# Mutating a minibinder against a PPC domain-containing protein

The target is a PPC domain-containing protein.

Target sequence: MEYFSTQQIGRTFVLRLDQGDMILENINELIAKEGIKDAVVISAIGTLDMCVLHMVTTTGYPAVEHFERWENKPLELSSIDGIIADSKPHLHAVVADSEKAYSGHLENGCRVLYLAEIVIMELKSMDLTRVYNDKHILKLISQK

Starting minibinder sequence: GQKEALYEAMQPPSSDGITSQEEYLQAYIEKLQEALQSPELNEEAKEFLRALIEKLQDKSLSDKEKNKVLEEYIQRMYDDFGVENPNQ

Structure prediction before any mutation:
């Protein structure tokens, strides 16, 4: 176990996405425009009509992954959670239709159906990044 | 060495920019095809990779069946080619 701490938070952004906007692509655009380095997504909700998530299907090394894609399907966006480190997001989402919930690693290709609202909070003095270990797992570290 | 080259060839491709299972499997195939050019792999290892590539290109297999093939070939890499399993 390893942990990193800060006593300082930075700016908080409320991102409003409109019909046809792309979720992860717009998060990356905000990161680039505002120079966000280290941050956390603390809330995200909305509706989608396209979604791409990936998830692991095995317990061995390396992991075997699966990419699931929904097109022209109404989905509720119930959460996005995760960390932006070194300006690179690692985010997971929960989406649902009227029968099931689905969750996984958030990918490009998620499109807003009606609206989405996302809250992102900067973490100052963290100096985070991610590096591969001996097992090819991308691990969070602090460069500080 | 040959064991490290085979281990690296069997690692998943970068997922950057991938938005479908078909794209992911194609990226895996391309990485494996590049490994066939390695001077560090012997003919037995190259035949192993060619067999994997053939299965991943088999349109009669579903995406779930292809993922199972990947899992099986990863295990055979450890069992048959003496590659050290980091999960042991």
């Amino acid at each position: 176990m390893e942990y990193f701490s800060t006593q300082q938070i930075g700016r908080t952004f409320v991102l409003r996405l409109d019909q046809g906007d792309m979720i992860l692509e717009n998060i990356n655009e905000l990161i680039a425009k505002e120079g966000i380095k280290d941050a956390v997504v603390i809330s995200a909700i909305g509706t989608l009509d396209m979604c791409v998530l990936h998830m692991v299907t095995t317990t061995g090394y390396p992991a075997v992954e699966h990419f699931e894609r929904w097109e022209n399907k109404p989905l509720e966006l119930s959460s996005i959670d995760g960390i932006i480190a070194d300006s690179k997001p690692h985010l997971h989402a929960v989406v649902a239709d009227s029968e099931k919930a689905y969750s996984g690693h958030l990918e490009n290709g998620c499109r807003v159906l009606y609206l989405a609202e996302i809250v992102i909070m900067e973490l100052k003095s963290m100096d985070l990044t991610r590096v591969y270990n001996d097992k090819h797992i991308l691990k969070l570290i602090s460069q500080k | 060495g040959q064991k490290e080259a085979l281990y690296e060839a069997m690692q998943p491709p970068s997922s950057d920019g991938i938005t479908s299972q078909e794209e992911y499997l194609q990226a895996y195939i391309e990485k494996l095809q590049e490994a066939l050019q390695s001077p560090e792999l012997n003919e037995e290892a190259k035949e192993f990779l060619r067999a994997l590539i053939e299965k991943l290109q088999d349109k009669s297999l579903s995406d779930k069946e292809k993922n199972k093939v990947l899992e099986e070939y990863i295990q055979r890499m450890y069992d048959d080619f003496g590659v050290e399993n980091p999960n042991q």

All structures and binding effects described here are computed estimates, and confirming them would take experiments.

## T19V+Y78M+P86Y

T19V+Y78M+P86Y is expected to reduce affinity, so the starting design remains the current lead. There, binder T19 rests against target V52 and N108 and makes a backbone hydrogen bond to R69. Binder Y78 bonds to the backbone of target Y61, while binder P86 meets target K135. The mutant cannot be placed reliably on the target, leaving its contacts unknown.

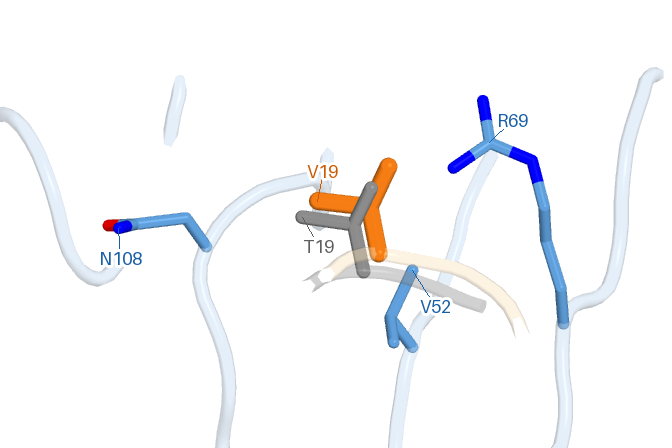
Binder T19V beside target V52, R69 and N108, with the old side chain gray, the new one orange and target residues blue. These views use one predicted model apiece and draw its polar contacts as dashes; the text goes by what most predictions agree on, which may be fewer bonds.

## P12G+E23D+Y78F

Predicted affinity is essentially unchanged by P12G+E23D+Y78F, which is not kept. Glycine removes the contact of binder P12 with target P62, and binder position 23 makes no lasting contact either way. Without its hydroxyl, binder residue 78 loses the hydrogen bond to target Y61 and only grazes Y61 and P62. New packing elsewhere, including binder N87 against target G60, may compensate.

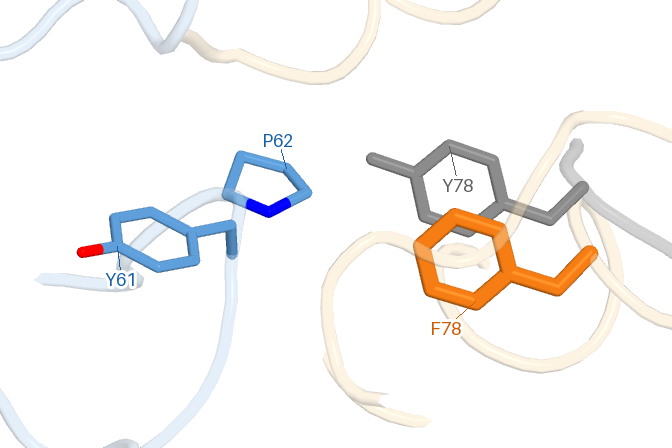
Binder Y78F with target Y61 and P62.

## Q11Y+S15P+I18F

Q11Y+S15P+I18F is expected to reduce affinity and is set aside. In the current lead, binder Q11 lies against target P62 and H136, while binder I18 and, marginally, S15 touch target F67. Larger rings and a backbone-restricting proline might distort this binder loop, but there is no dependable model of the complex to show it.

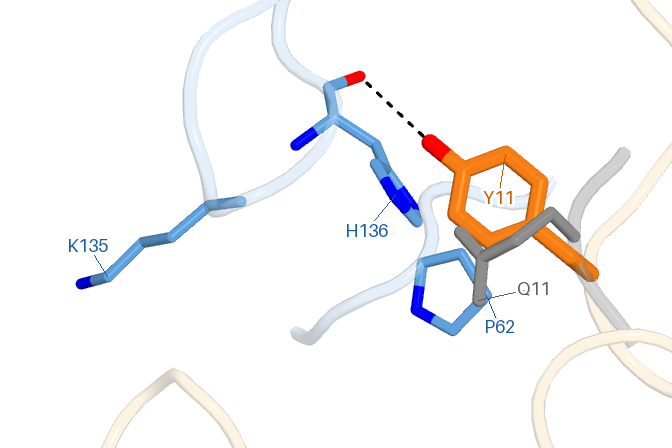
Binder Q11Y near target P62, K135 and H136.

## S14P+Y28R+S60G

S14P+Y28R+S60G is expected to enhance affinity, and this mutant becomes the current lead. Y28, in the binder's second helix, has no stable target contact, whereas arginine hydrogen-bonds to the backbone of target A63. Its long, flexible side chain carries donors well suited to a backbone carbonyl.

The two loop mutations make no steady contact but could alter flexibility. Target P62 also exchanges binder P12 for binder Y7 and M10 as packing partners. The arginine is a plausible contributor, though it is not tested alone.

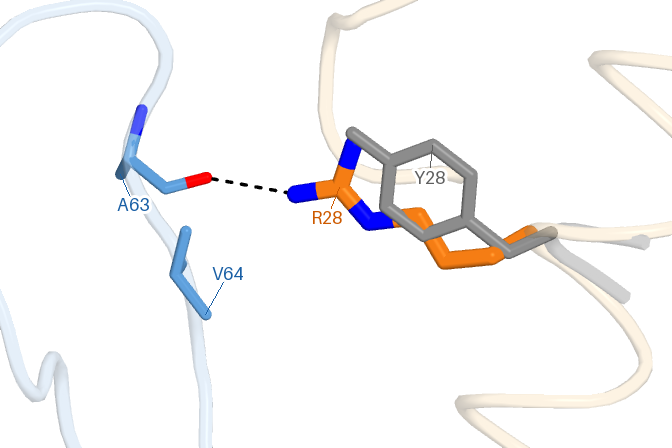
Binder Y28R with target A63 and V64.

## Q11T+R28V+E71V

With Q11T+R28V+E71V, affinity is expected to stay about the same, and the current lead stands. Binder T11 preserves glutamine's contacts with target P62 and H136. Binder V28 gives up the bond to target A63, while V71, in the binder's fourth helix, keeps target T58 and adds V64. That nonpolar contact and new hydrogen bonds elsewhere may offset the loss of arginine.

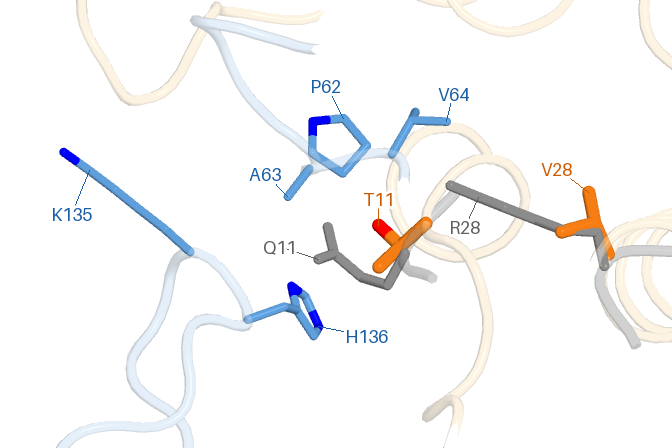
Binder Q11T+R28V with target P62, A63, V64, K135 and H136.

## I18F+I74V

Reduced affinity is predicted for I18F+I74V, so both isoleucines stay. Binder residue 18 still meets target F67, and binder residue 74 still meets target P62, but binder T19 loses target V52. The phenyl ring may displace its loop neighbour, or the shorter valine may fit less snugly. Keeping the same partners does not guarantee the same fit.

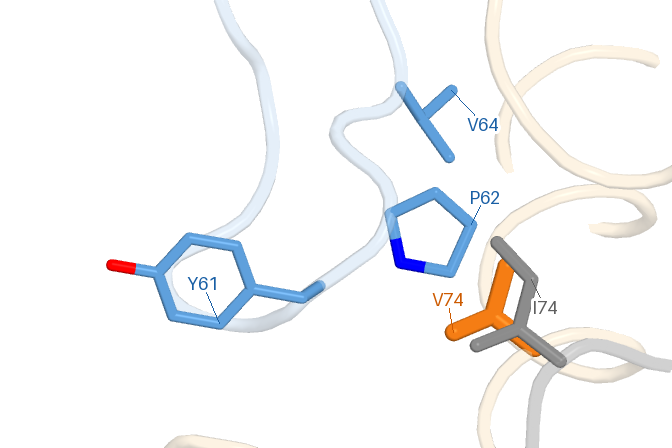
Binder I74V near target Y61, P62 and V64.

## S20V+N67Q+N87Y

S20V+N67Q+N87Y is expected to reduce affinity sharply and is dropped. In the current lead, binder N67 touches target V64 and bonds to the E65 backbone, binder N87 lies against target Y61, and binder S20 skims target F67 and R69. Glutamine's extra methylene could misalign the amide at binder position 67, although the mutant's placement is too uncertain to tell.

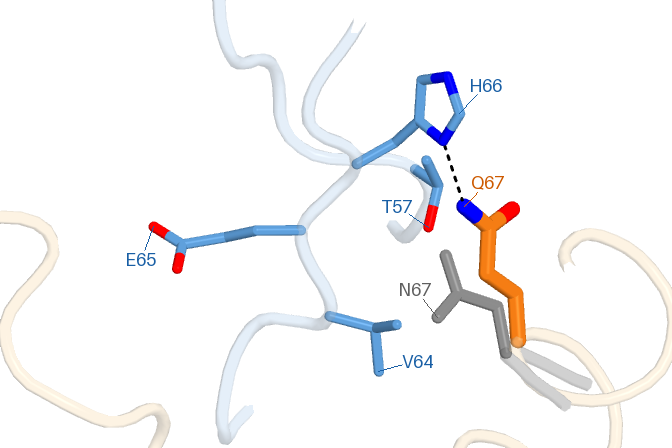
Binder N67Q with target T57, V64, E65 and H66.

## Q2N+R28Y+G60S

Q2N+R28Y+G60S lowers predicted affinity and is not adopted. Restoring binder Y28 removes the bond to target A63, and target P62 switches from binder Y7 and M10 back to P12. Binder positions 2 and 60 have no steady contacts before or after. This partial reversal supports a role for arginine and suggests that S14P is insufficient by itself.

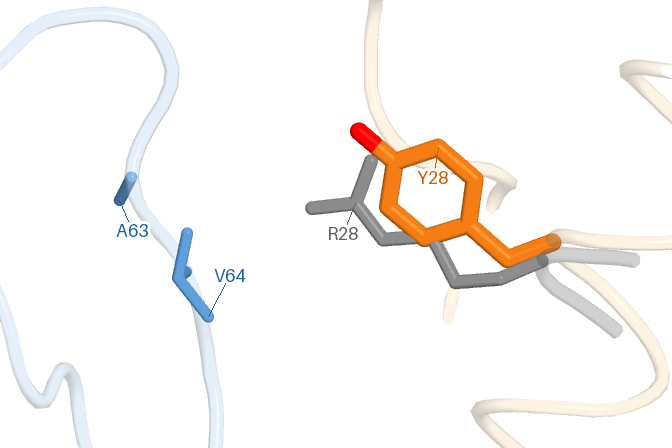
Binder R28Y beside target A63 and V64.

## Q21V+R28K+Y78F

For Q21V+R28K+Y78F, the expectation is reduced affinity, so the current lead is retained. Binder Q21 hydrogen-bonds to target H66 and the F67 backbone, whereas valine can only lean against target F67 and R69. Binder K28 keeps the positive charge but misses target A63, and binder F78 cannot bond to target Y61. These losses seem to outweigh gains such as a salt bridge between binder E22 and target R69.

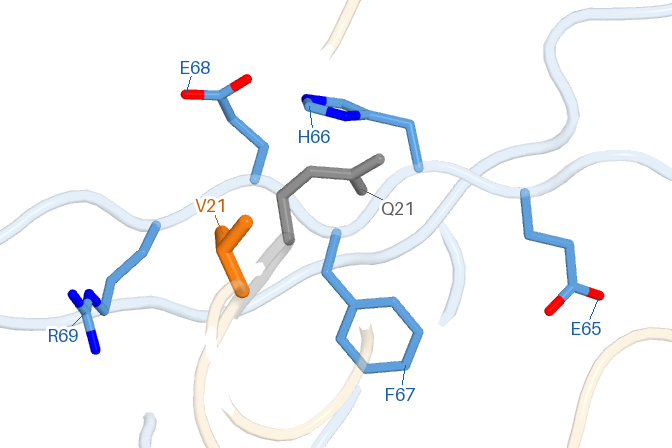
Binder Q21V with target residues E65 through R69.

## I18M+R28E

A large drop in affinity is expected from I18M+R28E, and neither mutation is kept. Methionine replaces the branched side chain against target F67 with a more flexible one. Glutamate cannot donate arginine's hydrogen bond to target A63 and might be repelled by target E65. With no trustworthy bound structure, both explanations are tentative.

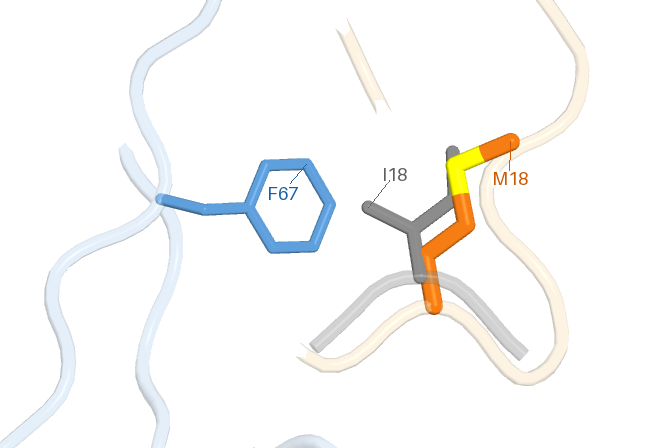
Binder I18M beside target F67.

## E8Y+M10Y+I74L

E8Y+M10Y+I74L is expected to reduce affinity and goes no further. Binder position 8 loses its faint contact with target H136, while position 10 stays against target P62. Binder L74 only brushes target Y61 and P62, where isoleucine sits firmly against P62. Since the two side chains are isomers, shape may matter here as well as size.

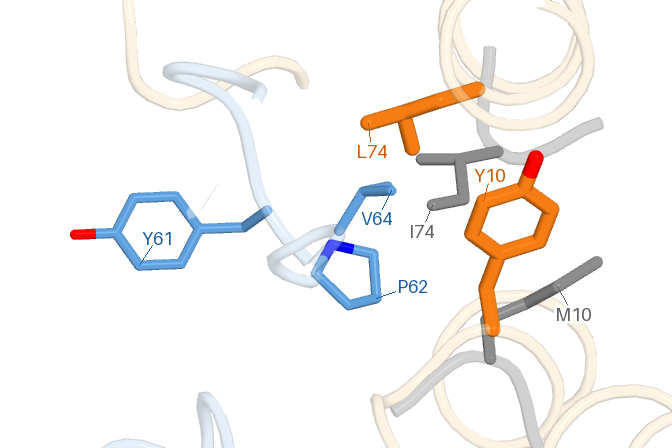
Binder M10Y+I74L with target Y61, P62 and V64.

## E30D+Y78F

E30D+Y78F is expected to enhance affinity, and both mutations join the current lead. Binder position 30 has no lasting target contact in either form. Binder F78 gives up tyrosine's bond to the target Y61 backbone, but binder N87 now bonds to that backbone and settles against target G60.

This exchange may seat the binder's tail better. However, Y78F also appears in mutants with unchanged or reduced predicted affinity, so it cannot take sole credit.

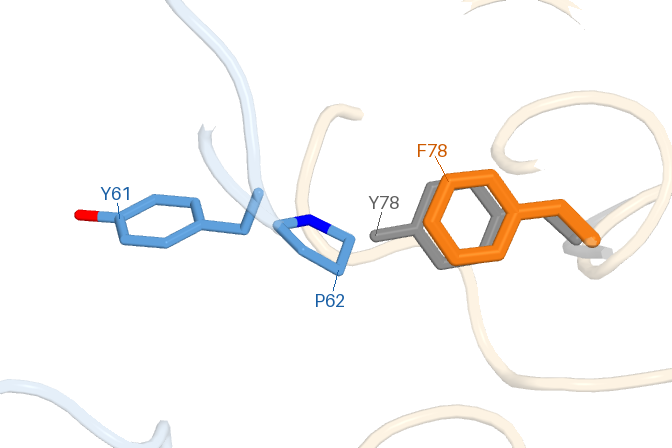
Binder Y78F next to target Y61 and P62.

## A5E+L25Y+E34A

Enhanced affinity is predicted for A5E+L25Y+E34A, which becomes the current lead. None of these positions in the binder's first two helices steadily touches the target, before or after. Binder Q21 gains a hydrogen bond to the target E65 backbone, perhaps through a subtle helix shift, but the contacts do not otherwise explain the result.

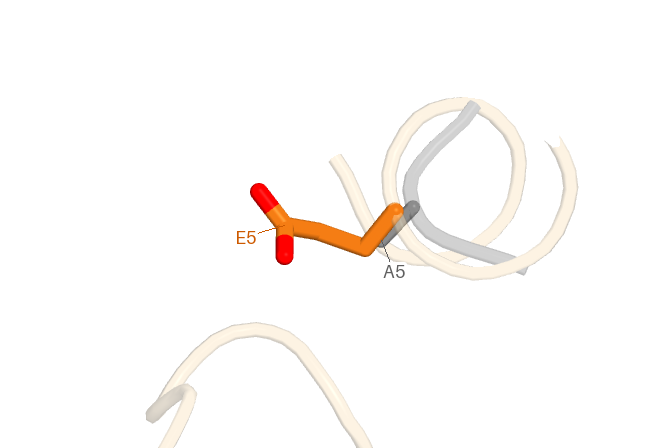
Binder A5E, with no target residue near enough to draw.

## S20Y+I74F

S20Y+I74F is expected to reduce affinity greatly and is discarded. Binder Y20 reaches target R69, where serine merely skims F67, and binder F74 remains against target P62. Meanwhile, binder Y7, P12 and S15 lose contact with target P62, E65 and F67, respectively. The added bulk may push other parts of the interface apart.

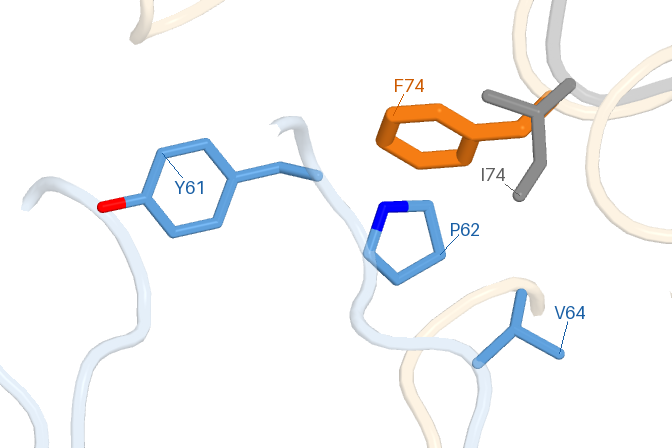
Binder I74F with target Y61, P62 and V64.

## Y7Q+T19V+N67H

Predicted affinity falls steeply with Y7Q+T19V+N67H, leaving the current lead in place. The binder loses the ring that rests on target P62 and K135, the threonine hydroxyl near target V52 and N108, and the asparagine that bonds to the target E65 backbone. No reliable binding arrangement emerges, so the cause is unresolved.

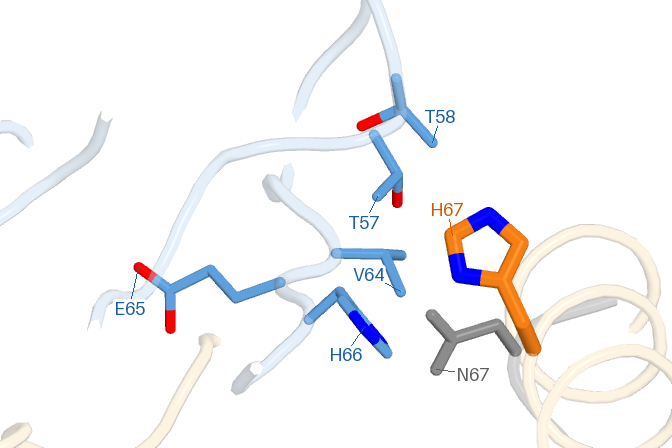
Binder N67H near target T57, T58, V64, E65 and H66.

## Q21R+Y24F+R28W

Q21R+Y24F+R28W is expected to reduce affinity severely and is rejected. In the current lead, these second-helix residues all hydrogen-bond to the target backbone: binder Q21 to E65 and F67, binder Y24 to E65, and binder R28 to A63. Removing or repositioning their polar groups probably disrupts this network, though the mutant complex cannot be modelled with confidence.

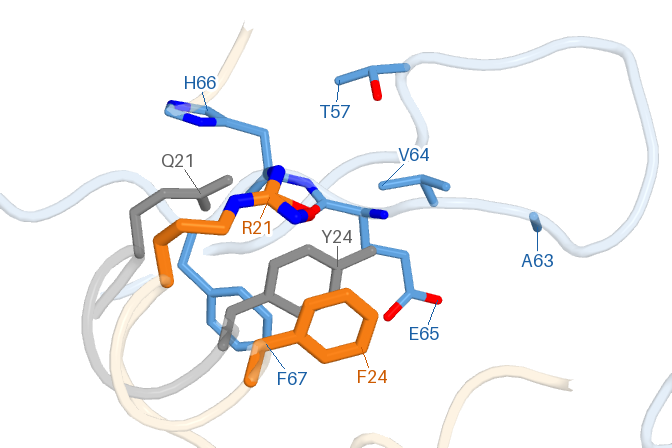
Binder Q21R+Y24F with target T57 and A63 through F67.

## S15Q+T19Y

Much weaker binding is expected for S15Q+T19Y, so it is not carried forward. Binder Q15 keeps serine's contact with target F67 and adds hydrogen bonds to target H54 and E65. Binder Y19 retains target N108 but loses V52 and the backbone bond to R69. The large ring may unseat the loop, at a cost the new bonds cannot repay.

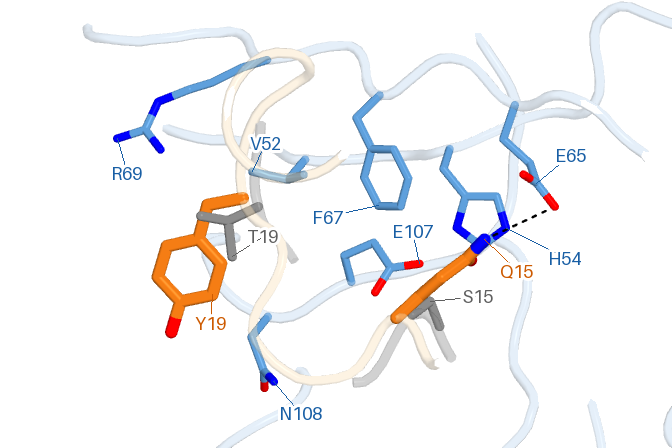
Binder S15Q+T19Y with target residues including V52, H54, E65, F67, R69 and N108.

## Y24F+E71Y+N87G

Y24F+E71Y+N87G is expected to reduce affinity substantially, and the current lead is unchanged. Binder F24 lacks the hydroxyl that bonds to target E65, binder Y71 adds bulk at the contact with target T58, and binder G87 removes the side chain beside target G60 and Y61. Any of these could matter, and the mutant's position on the target is uncertain.

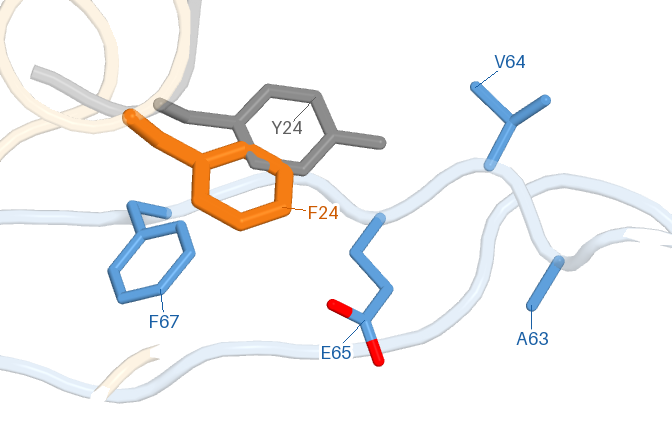
Binder Y24F with target A63, V64, E65 and F67.

## The final design and what the target favors

The best design carries A5E+S14P+L25Y+Y28R+E30D+E34A+S60G+Y78F. Together, these mutations are expected to enhance affinity greatly over the start, and the interface is modelled with confidence.

Final sequence: GQKEELYEAMQPPPSDGITSQEEYYQARIDKLQAALQSPELNEEAKEFLRALIEKLQDKGLSDKEKNKVLEEYIQRMFDDFGVENPNQ

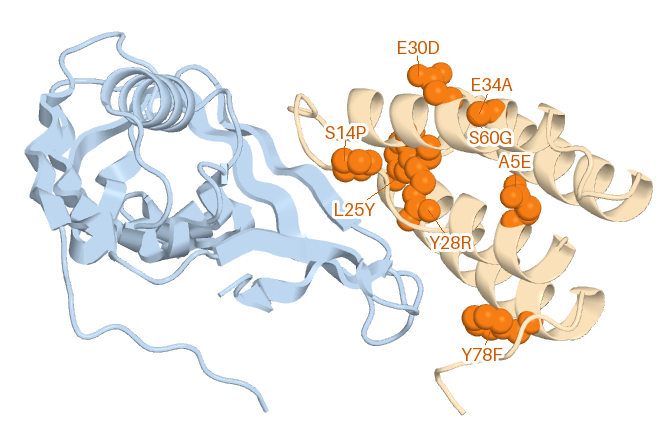
The final complex, with the target pale blue, the binder pale orange and side chains that differ from the start as orange spheres.

The predictions favor a binder that hydrogen-bonds to the target's backbone between Y61 and F67. Amides at binder positions 21, 67 and 87, tyrosine at 24 and arginine at 28 supply these bonds, although valine at 28 is tolerated in one combination.

Around them, the predictions favor close packing: binder Y7, Q11 and I74 against target P62, binder L70 against target V64, binder I18 against target F67, and a compact binder T19 against target V52 and N108. Binder position 78 can do without its hydroxyl, perhaps because N87 takes over the bond.

The models disfavor combinations that put aromatic bulk at binder positions 18 to 20, place a negative charge at 28, reshape I74, or alter the polar groups at 21, 24 and 67. Because every mutant combines several mutations, each of these preferences remains an inference.